# Nanobody recognition of a bacterial integrase

The target is a bacterial integrase, possibly a single domain of it: MPRPDAVRRVKSYSAADGYVYQYYFFEGNRAQRSGSPGGEFTYAISTDRRSAFPFKIFVKQSALDAWAKLNGRPLTSSEEYAVAKMRLFQAFDEGSVQAPPDGQQAAEVLVDESNLEELLKQLGI

The starting nanobody, numbered sequentially along its chain: QLQLVESGGGLVQAGGSMRLSCAASRNVDTFIVGWHRQAPGKQRELVAKILVGVTFYADSVKGRFTISRDNTKNTVYLQMNSLKVEDTAVYYCAALEIFQQKKYWGQGTQVTVSS

Computed backbone of the complex, before any changes:
């Protein structure tokens, strides 16, 4: 799993729903979902600075590969990290980032063939 | 304001197992807690870390080591299986409070793996 060069620290995002989210990049990893490989990006999320819960973004390798074929190059590790982060911001704006009930598994959102190009356009790529 | 005390180190034969404990003086729910190790003449390296049920492992220990947390005891464990001579090091517990960016270290525990 490529590691981004960004300094790991708590940052804030003011979402469209009126909440301010604190987020901290925990780690990136190679993973699978139902046999489909991809990049797993894990953040610690808080709205009160007193508790945190994990939230994940899974970037399907198939989407990355399809983009690379069309564009003649792979995304860099920094670009993949940025795509995952943009998807997290969308999830904040959608109001879909919430602590899992009773300490269950971290919730996650997906970057796949259906949304990768839009996320990249928002990043100016 | 946070004290970390490692225990469980010692001498073990290659292929053996050992469990390290990191007892925290208070709750560490908003901390990334991890184990680092430093072999003689080498730089300290991350071995494993845990945050609220999510974990990360260095490639050199994946499949052999397991990090876990017992919040009722404010303790983080490192279960080390299939130990190799190259795992010999001082193992340090570290905790990072993510909102204040404060990092705390234990004093370390020696693990020696003999052939």
């Amino acid at each position: 799993m490529p590691r981004p060069d960004a300094v790991r620290r708590v940052k804030s995002y003011s979402a469209a729903d009126g909440y301010v989210y604190q987020y901290y990049f925990f780690e990136g990893n190679r993973a699978q979902r139902s046999g489909s490989p991809g990049g797993e990006f894990t953040y610690a999320i808080s709205t009160d600075r007193r508790s945190a819960f994990p939230f994940k973004i899974f970037v399907k390798q198939s989407a990355l590969d399809a983009w690379a074929k069309l564009n003649g190059r792979p995304l860099t590790s920094s670009e993949e990290y940025a795509v995952a982060k943009m998807r997290l911001f969308q999830a904040f704006d959608e109001g879909s980032v919430q602590a899992p009930p009773d300490g269950q598994q971290a919730a996650e959102v997906l970057v796949d063939e259906s949304n990768l190009e839009e996320l990249l356009k928002q990043l100016g790529i | 304001q946070l004290q970390l005390v490692e225990s469980g180190g010692g001498l073990v034969q290659a292929g053996g197992s050992m469990r390290l404990s990191c007892a925290a003086s208070r709750n560490v729910d908003t901390f990334i807690v991890g184990w680092h190790r430093q072999a003689p003449g080498k730089q300290r390296e991350l071995v494993a870390k845990i945050l609220v049920g999510v974990t990360f492992y260095a490639d050199s220990v994946k499949g052999r080591f397991t990090i876990s947390r017992d919040n009722t005891k404010n303790t983080v464990y490192l279960q080390m299986n299939s130990l190799k001579v190259e795992d010999t090091a001082v193992y340090y517990c570290a905790a990072l409070e993510i909102f204040q960016q404060k990092k705390y270290w234990g004093q370390g525990t020696q693990v020696t793996v003999s052939s």

All structures and outcomes here are computed rather than measured, with each effect judged by comparing predicted interfaces.

## 1. V52D

With V52D in the binder's CDR2, the complex is predicted to be less stable, so the starting sequence remains the working design. Valine and aspartate both lie against target Pro54. The likely cost is chemical: a proline ring suits a nonpolar neighbour and offers a carboxylate nothing in return for lost water.

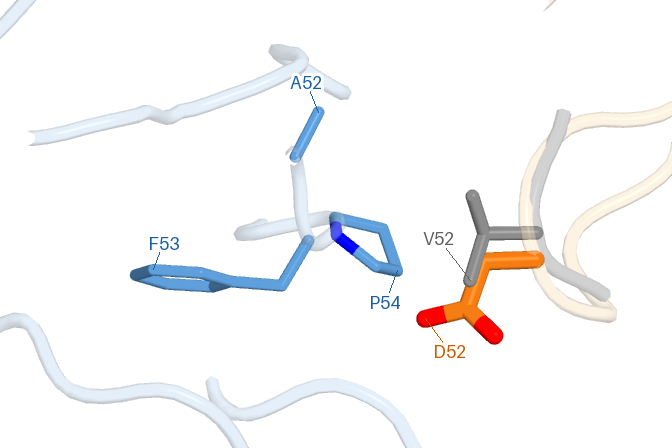
V52D, with the old side chain in gray, the new one in orange, and target Ala52, Phe53 and Pro54 in blue. Each close-up shows one of several predicted models, with close polar atoms joined by dashes; the description keeps to bonds found in a majority of the models.

## 2. K103E

The CDR3 change K103E is computed to be about neutral for affinity and is not kept. Binder Lys103 has no consistent partner on the target, and glutamate only grazes target Ala6. A charge reversal probably matters little this far toward the edge of the interface.

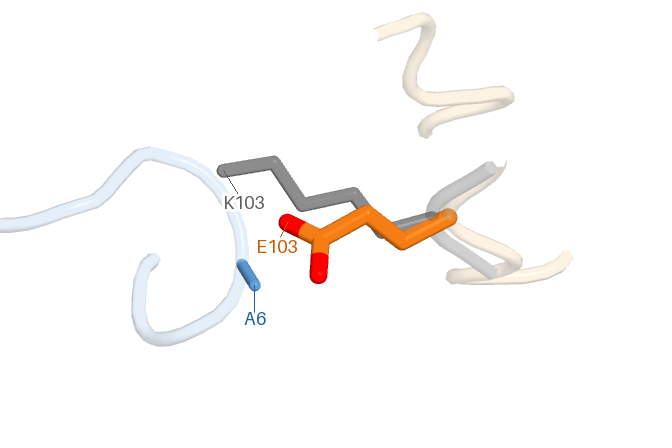
K103E, shown with target Ala6.

## 3. F56L

F56L alters CDR2, and the binder's predicted grip loosens. Binder Phe56 rests against target Phe26 and Glu27, whereas leucine reaches only Glu27. Binder Lys49 also loses its packing against that glutamate. Hydrophobicity alone seems insufficient without the ring's reach to Phe26, and phenylalanine stays.

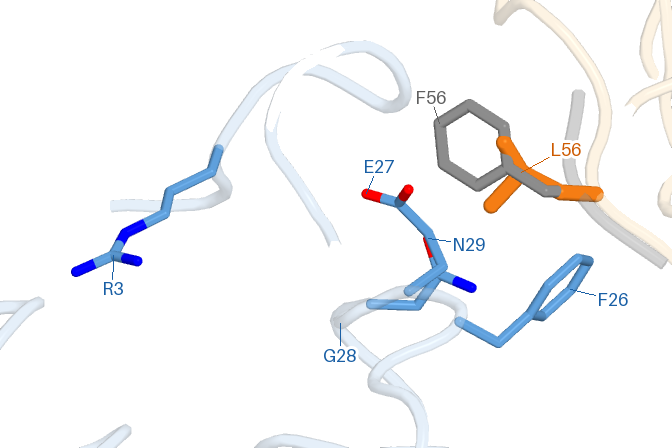
F56L near target Phe26, Glu27, Gly28 and Asn29.

## 4. K49N

Swapped into the working design, K49N greatly impairs predicted binding and is set aside. Although close to the like charge of target Arg8, Lys49 in the binder's CDR2 forms a salt bridge with target Glu27, hydrogen-bonds to the backbone of target Phe26, and lies along both residues. Asparagine holds no lasting contact, and binder Phe56 slips off Phe26. The shorter, neutral side chain apparently lacks the reach and charge for this site.

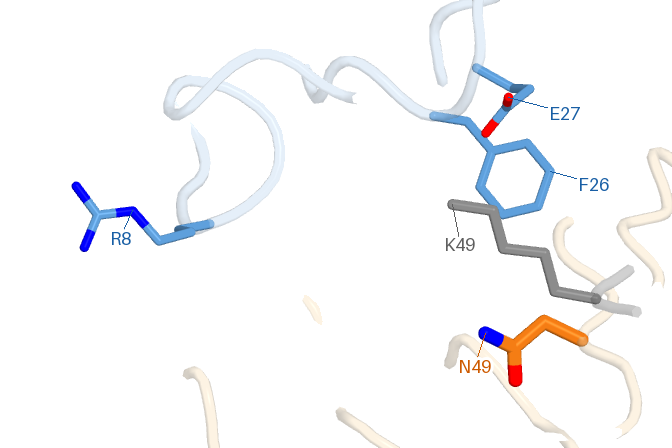
K49N with target Arg8, Phe26 and Glu27.

## 5. I98Y

In this model, I98Y leaves the binder much worse at binding, and it is dropped. In CDR3, Ile98 touches target Tyr24, while tyrosine also reaches target Val10, Ala44 and Ala52. Next door, binder Phe99 loses Val10 and picks up target Arg50. The larger ring may be displacing its neighbour, a reminder that added contacts need not improve a fit.

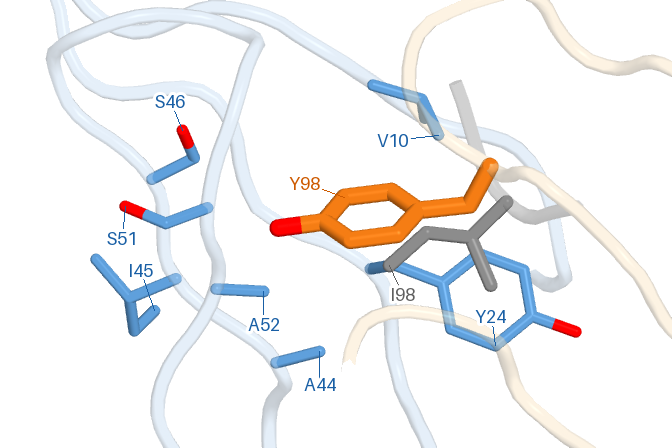
I98Y among target Val10, Tyr24, Ala44 and Ala52.

## 6. I32Y

For I32Y in CDR1, the prediction is weaker binding, so isoleucine remains. Binder Ile32 spans target Tyr24 and Phe26, but tyrosine keeps only Tyr24. A new contact between binder Leu51 and Tyr24 does not make up the difference. The compact aliphatic side chain probably fits this aromatic pair better than another ring does.

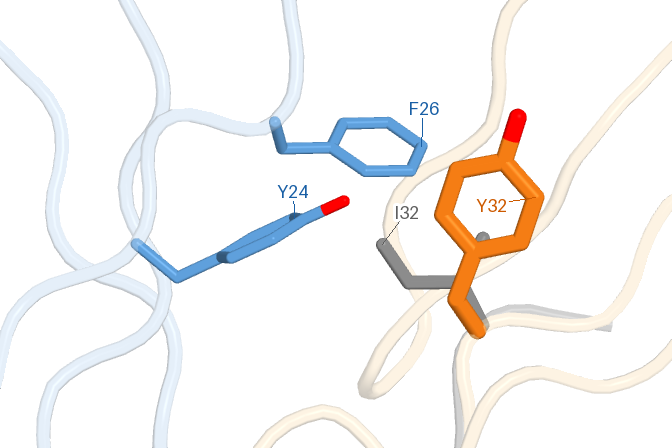
I32Y beside target Tyr24 and Phe26.

## 7. V54W

If the binder acquires V54W, the complex is expected to be far less stable, and the change is not adopted. Val54 in CDR2 sits against target Phe26, Thr42 and Pro54, all on strands. Tryptophan trades Thr42 for target Ala106, and binder Val52 loses touch with Pro54. The indole seems too bulky to let CDR2 settle against the sheet.

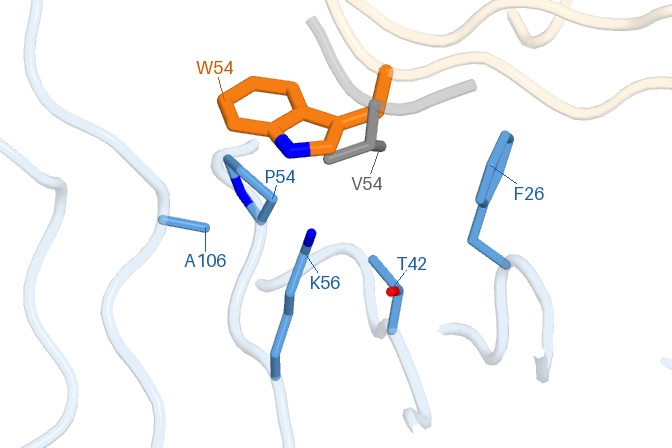
V54W with target Phe26, Thr42, Pro54 and Ala106.

## 8. I98L

I98L registers as roughly neutral for predicted affinity, and the working design keeps Ile98. Both isomers contact target Tyr24. Taken with step 5, this suggests that the position tolerates a different branching pattern much more readily than a large aromatic ring.

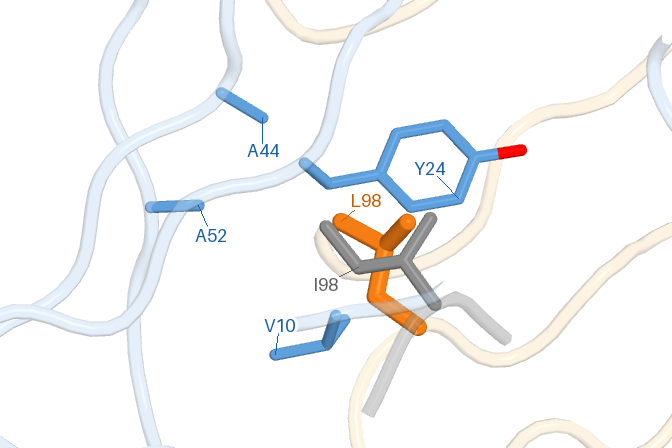
I98L near target Val10, Tyr24, Ala44 and Ala52.

## 9. K49V

The binder takes on K49V, and its modelled hold on the target weakens. Valine still touches target Phe26, but gives up the backbone hydrogen bond and the salt bridge to target Glu27. Binder Phe99 gains target Gln22. The surviving nonpolar contact may explain why valine costs less than asparagine, but lysine is retained.

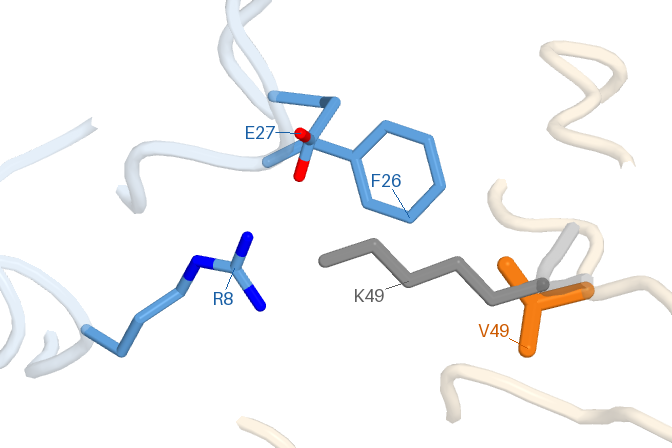
K49V beside target Arg8, Phe26 and Glu27.

## 10. K49D

Introduced into the working design, K49D sharply reduces computed binding and is discarded. Aspartate forms a salt bridge with target Arg3, and binder Phe99 again reaches target Gln22, but all of lysine's interactions with target Phe26 and Glu27 disappear. An ion pair elsewhere appears to be no substitute for attachment to this strand.

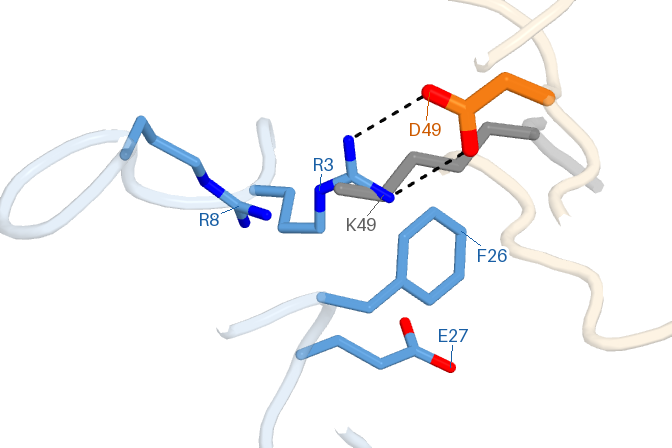
K49D with target Arg3, Arg8, Phe26 and Glu27.

## 11. V54K

As modelled, V54K makes the binder far poorer at binding, so valine stays. Lysine keeps contact with target Thr42 and Pro54 and forms a salt bridge with target Glu40. However, it loses target Phe26 and brings its charge close to target Lys56. Repulsion and lost hydrophobic packing plausibly outweigh the new ion pair.

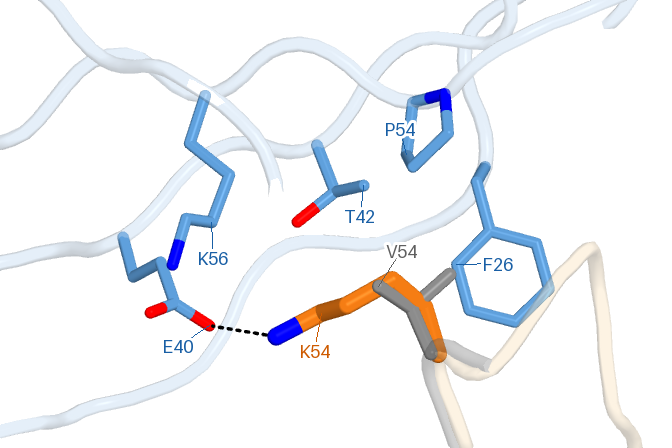
V54K among target Phe26, Glu40, Thr42, Pro54 and Lys56.

## 12. K49E

The forecast for K49E is much weaker binding, and the binder keeps Lys49. The prediction yields no reliable bound arrangement, so individual contacts cannot be interpreted. Replacing the positive partner of target Glu27 with an acid is presumably unfavorable, in line with the aspartate result.

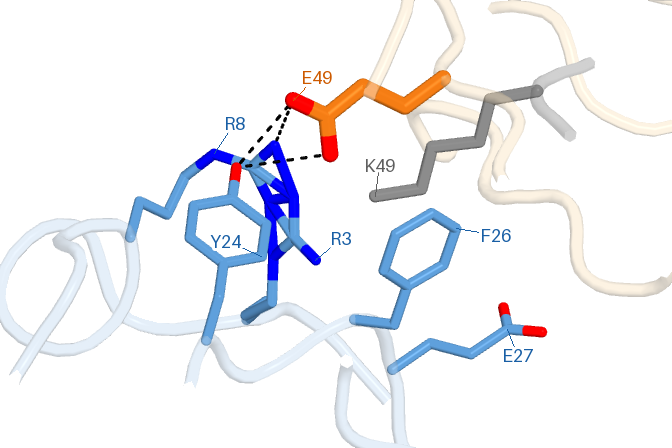
K49E, shown with target Arg3, Arg8, Phe26 and Glu27.

## 13. F31W

With F31W in CDR1, the complex is predicted to be more stable, and the change enters the working design. Neither ring makes steady contact with the target. Elsewhere, binder Leu51 gains target Pro54, binder Phe99 gains target Ala52, and binder Val54 exchanges target Thr42 for Lys56. Direct contacts do not explain the benefit, though tryptophan may influence how the binding loops sit.

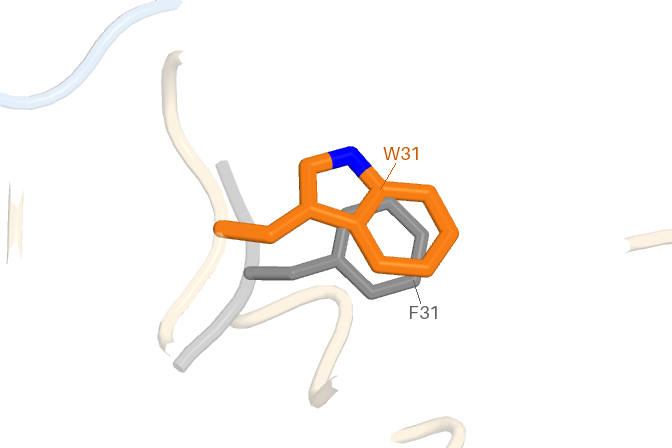
F31W, with no target residue near enough to be drawn.

## 14. T30D

On the Trp31 background, T30D is computed to enhance affinity and is carried forward. Thr30 in CDR1 leans on target Ser51, whereas aspartate lies against target Ala52 and hydrogen-bonds to its backbone. Binder Val54 regains target Thr42, binder Ile98 reaches target Ala44, and binder Phe99 reaches target Tyr23. A carboxylate is a good acceptor for a backbone amide, and fastening this target loop may help seat the rest of the interface.

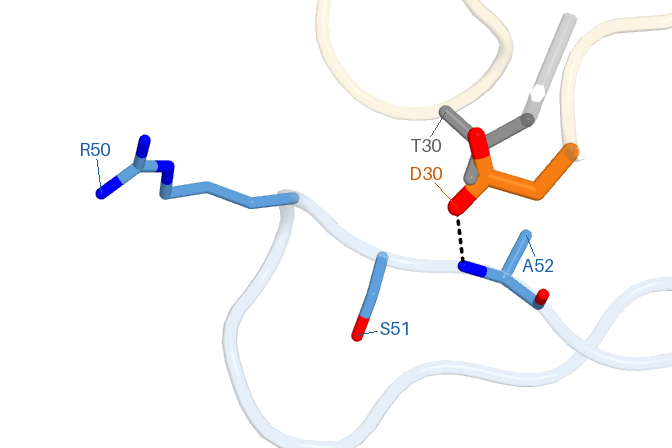
T30D beside target Arg50, Ser51 and Ala52.

## 15. L51I

The binder, now carrying T30D+F31W, is altered by L51I, and its predicted grip loosens greatly. Leu51 in CDR2 meets target Phe26, Ala44 and Pro54, while isoleucine keeps only Phe26. Binder Asp30, Ile98 and Phe99 also lose packing against target Ala52, Ala44 and Gln22, respectively, although Phe99 gains target Arg50. Branching nearer the backbone seems to disturb a close fit even at equal volume, so leucine is kept.

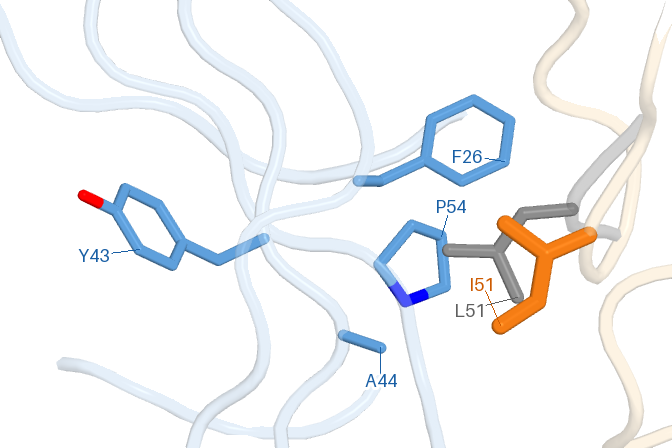
L51I with target Phe26, Tyr43, Ala44 and Pro54.

## 16. D30N

Placed in the working design, D30N impairs predicted binding, and aspartate remains. Asparagine preserves the hydrogen bond to the backbone of target Ala52 but shifts its packing to target Ser51. Binder Phe99 gains target Arg50 and Ser51, and binder Gln101 gains target Arg9. Meanwhile, binder Leu51 loses target Pro54, and binder Val54 loses target Thr42 and Lys56. The hydrogen bond alone appears insufficient, and the charge may help beside a target loop bearing Arg49 and Arg50.

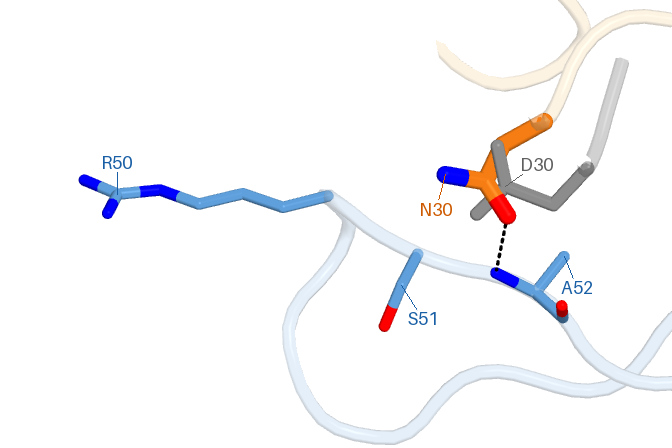
D30N near target Arg50, Ser51 and Ala52.

## 17. G53N

In the model, G53N leaves the binder about as good at binding as before, and it is not taken up. Gly53 in CDR2 has no regular target contact, and asparagine merely brushes target Gln104 and Gln105. There seems to be room for this side chain, but little for it to hold.

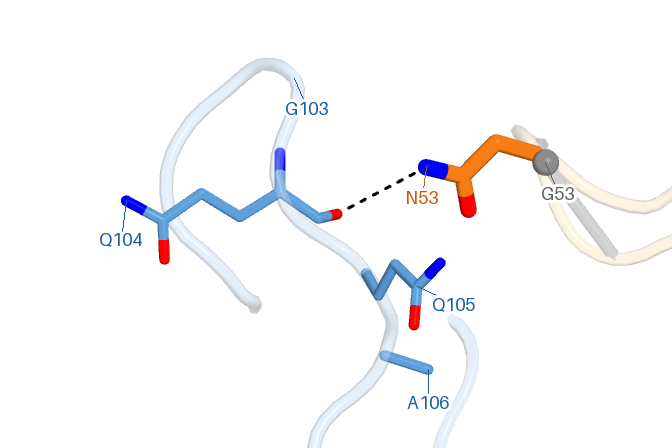
G53N with target Gly103, Gln104, Gln105 and Ala106.

## 18. F56K

In short, F56K is expected to weaken binding, so phenylalanine stays. Lysine keeps contact with target Glu27, adds a salt bridge to it, and hydrogen-bonds to the backbone of target Gly28. Binder Thr55 gains a backbone hydrogen bond to target Asn29. Yet the ring's contact with target Phe26 is gone, binder Leu51 and Val54 lose target Pro54, and Val54 also loses target Lys56. As with leucine in step 3, giving up Phe26 is a likely cost.

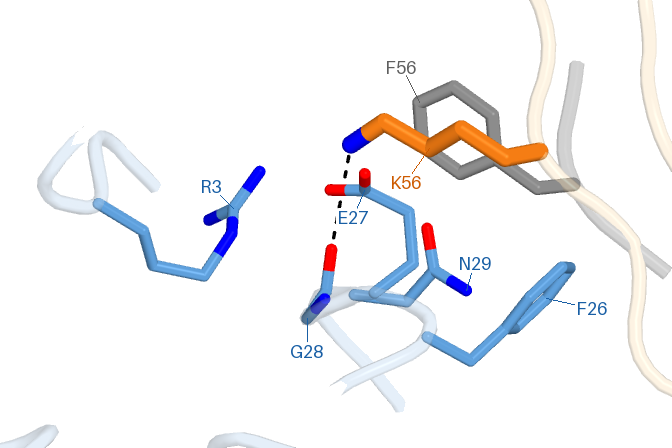
F56K beside target Phe26, Glu27, Gly28 and Asn29.

## 19. L96I

Should the binder acquire L96I, the complex is predicted to be about as stable as before, and the change is left out. Leu96 in CDR3 rests against target Tyr24, which isoleucine scarcely reaches. Binder Leu51, Phe56 and Ile98 lose target Pro54, Phe26 and Ala44, respectively. These losses do not explain the neutral outcome, and they caution against reading too much into any single contact.

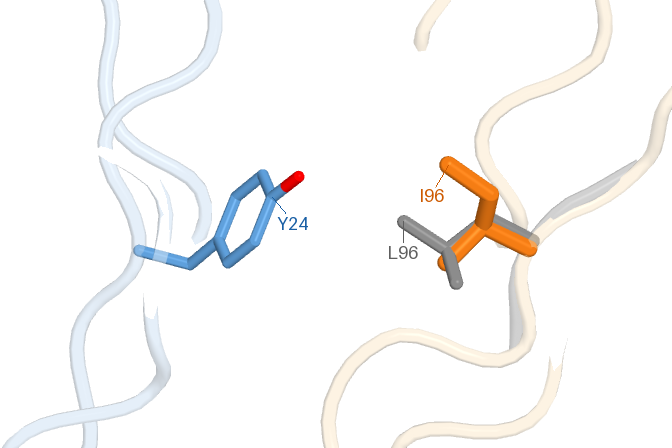
L96I next to target Tyr24.

## What the target wants from a binder

The best design is T30D+F31W, which has a confidently modelled interface and is predicted to bind far better than the starting nanobody.

Its sequence: QLQLVESGGGLVQAGGSMRLSCAASRNVDDWIVGWHRQAPGKQRELVAKILVGVTFYADSVKGRFTISRDNTKNTVYLQMNSLKVEDTAVYYCAALEIFQQKKYWGQGTQVTVSS

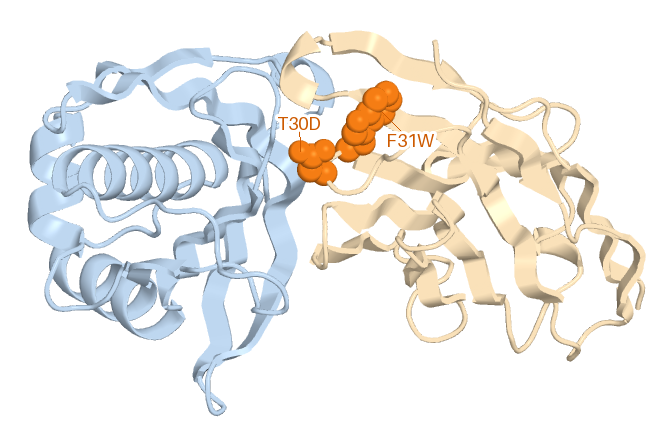
The final complex, with the target in pale blue, the binder in pale orange, and the side chains changed by T30D+F31W as orange spheres.

The predictions favor a closely fitted hydrophobic surface over the target strands that carry Tyr24, Phe26, Ala44 and Pro54. On the binder, this means aliphatic side chains of modest size at Ile32, Val52, Val54 and position 98, where isoleucine or leucine serves. Position 51 prefers leucine to its isomer, and position 56 prefers its aromatic ring. Binder Phe99 covers a broad patch that includes target Val10, Tyr24, Ser46 and Arg49, although no step tests its replacement.

Among polar groups, the predictions favor binder Lys49, long and positive, paired with target Glu27 and the Phe26 backbone, and binder Asp30, short and acidic, at the backbone of target Ala52. Tryptophan is favored at binder position 31, apparently through an indirect effect. The changes tried at binder positions 53, 96 and 103 make little difference.

The changes to avoid in the binder, by these predictions, are large rings at positions 32, 54 and 98, aspartate at 52, lysine at 54, and replacement of Lys49, Leu51 or Phe56. New salt bridges do not repay the loss when the side chain that makes them gives up its contact with target Phe26.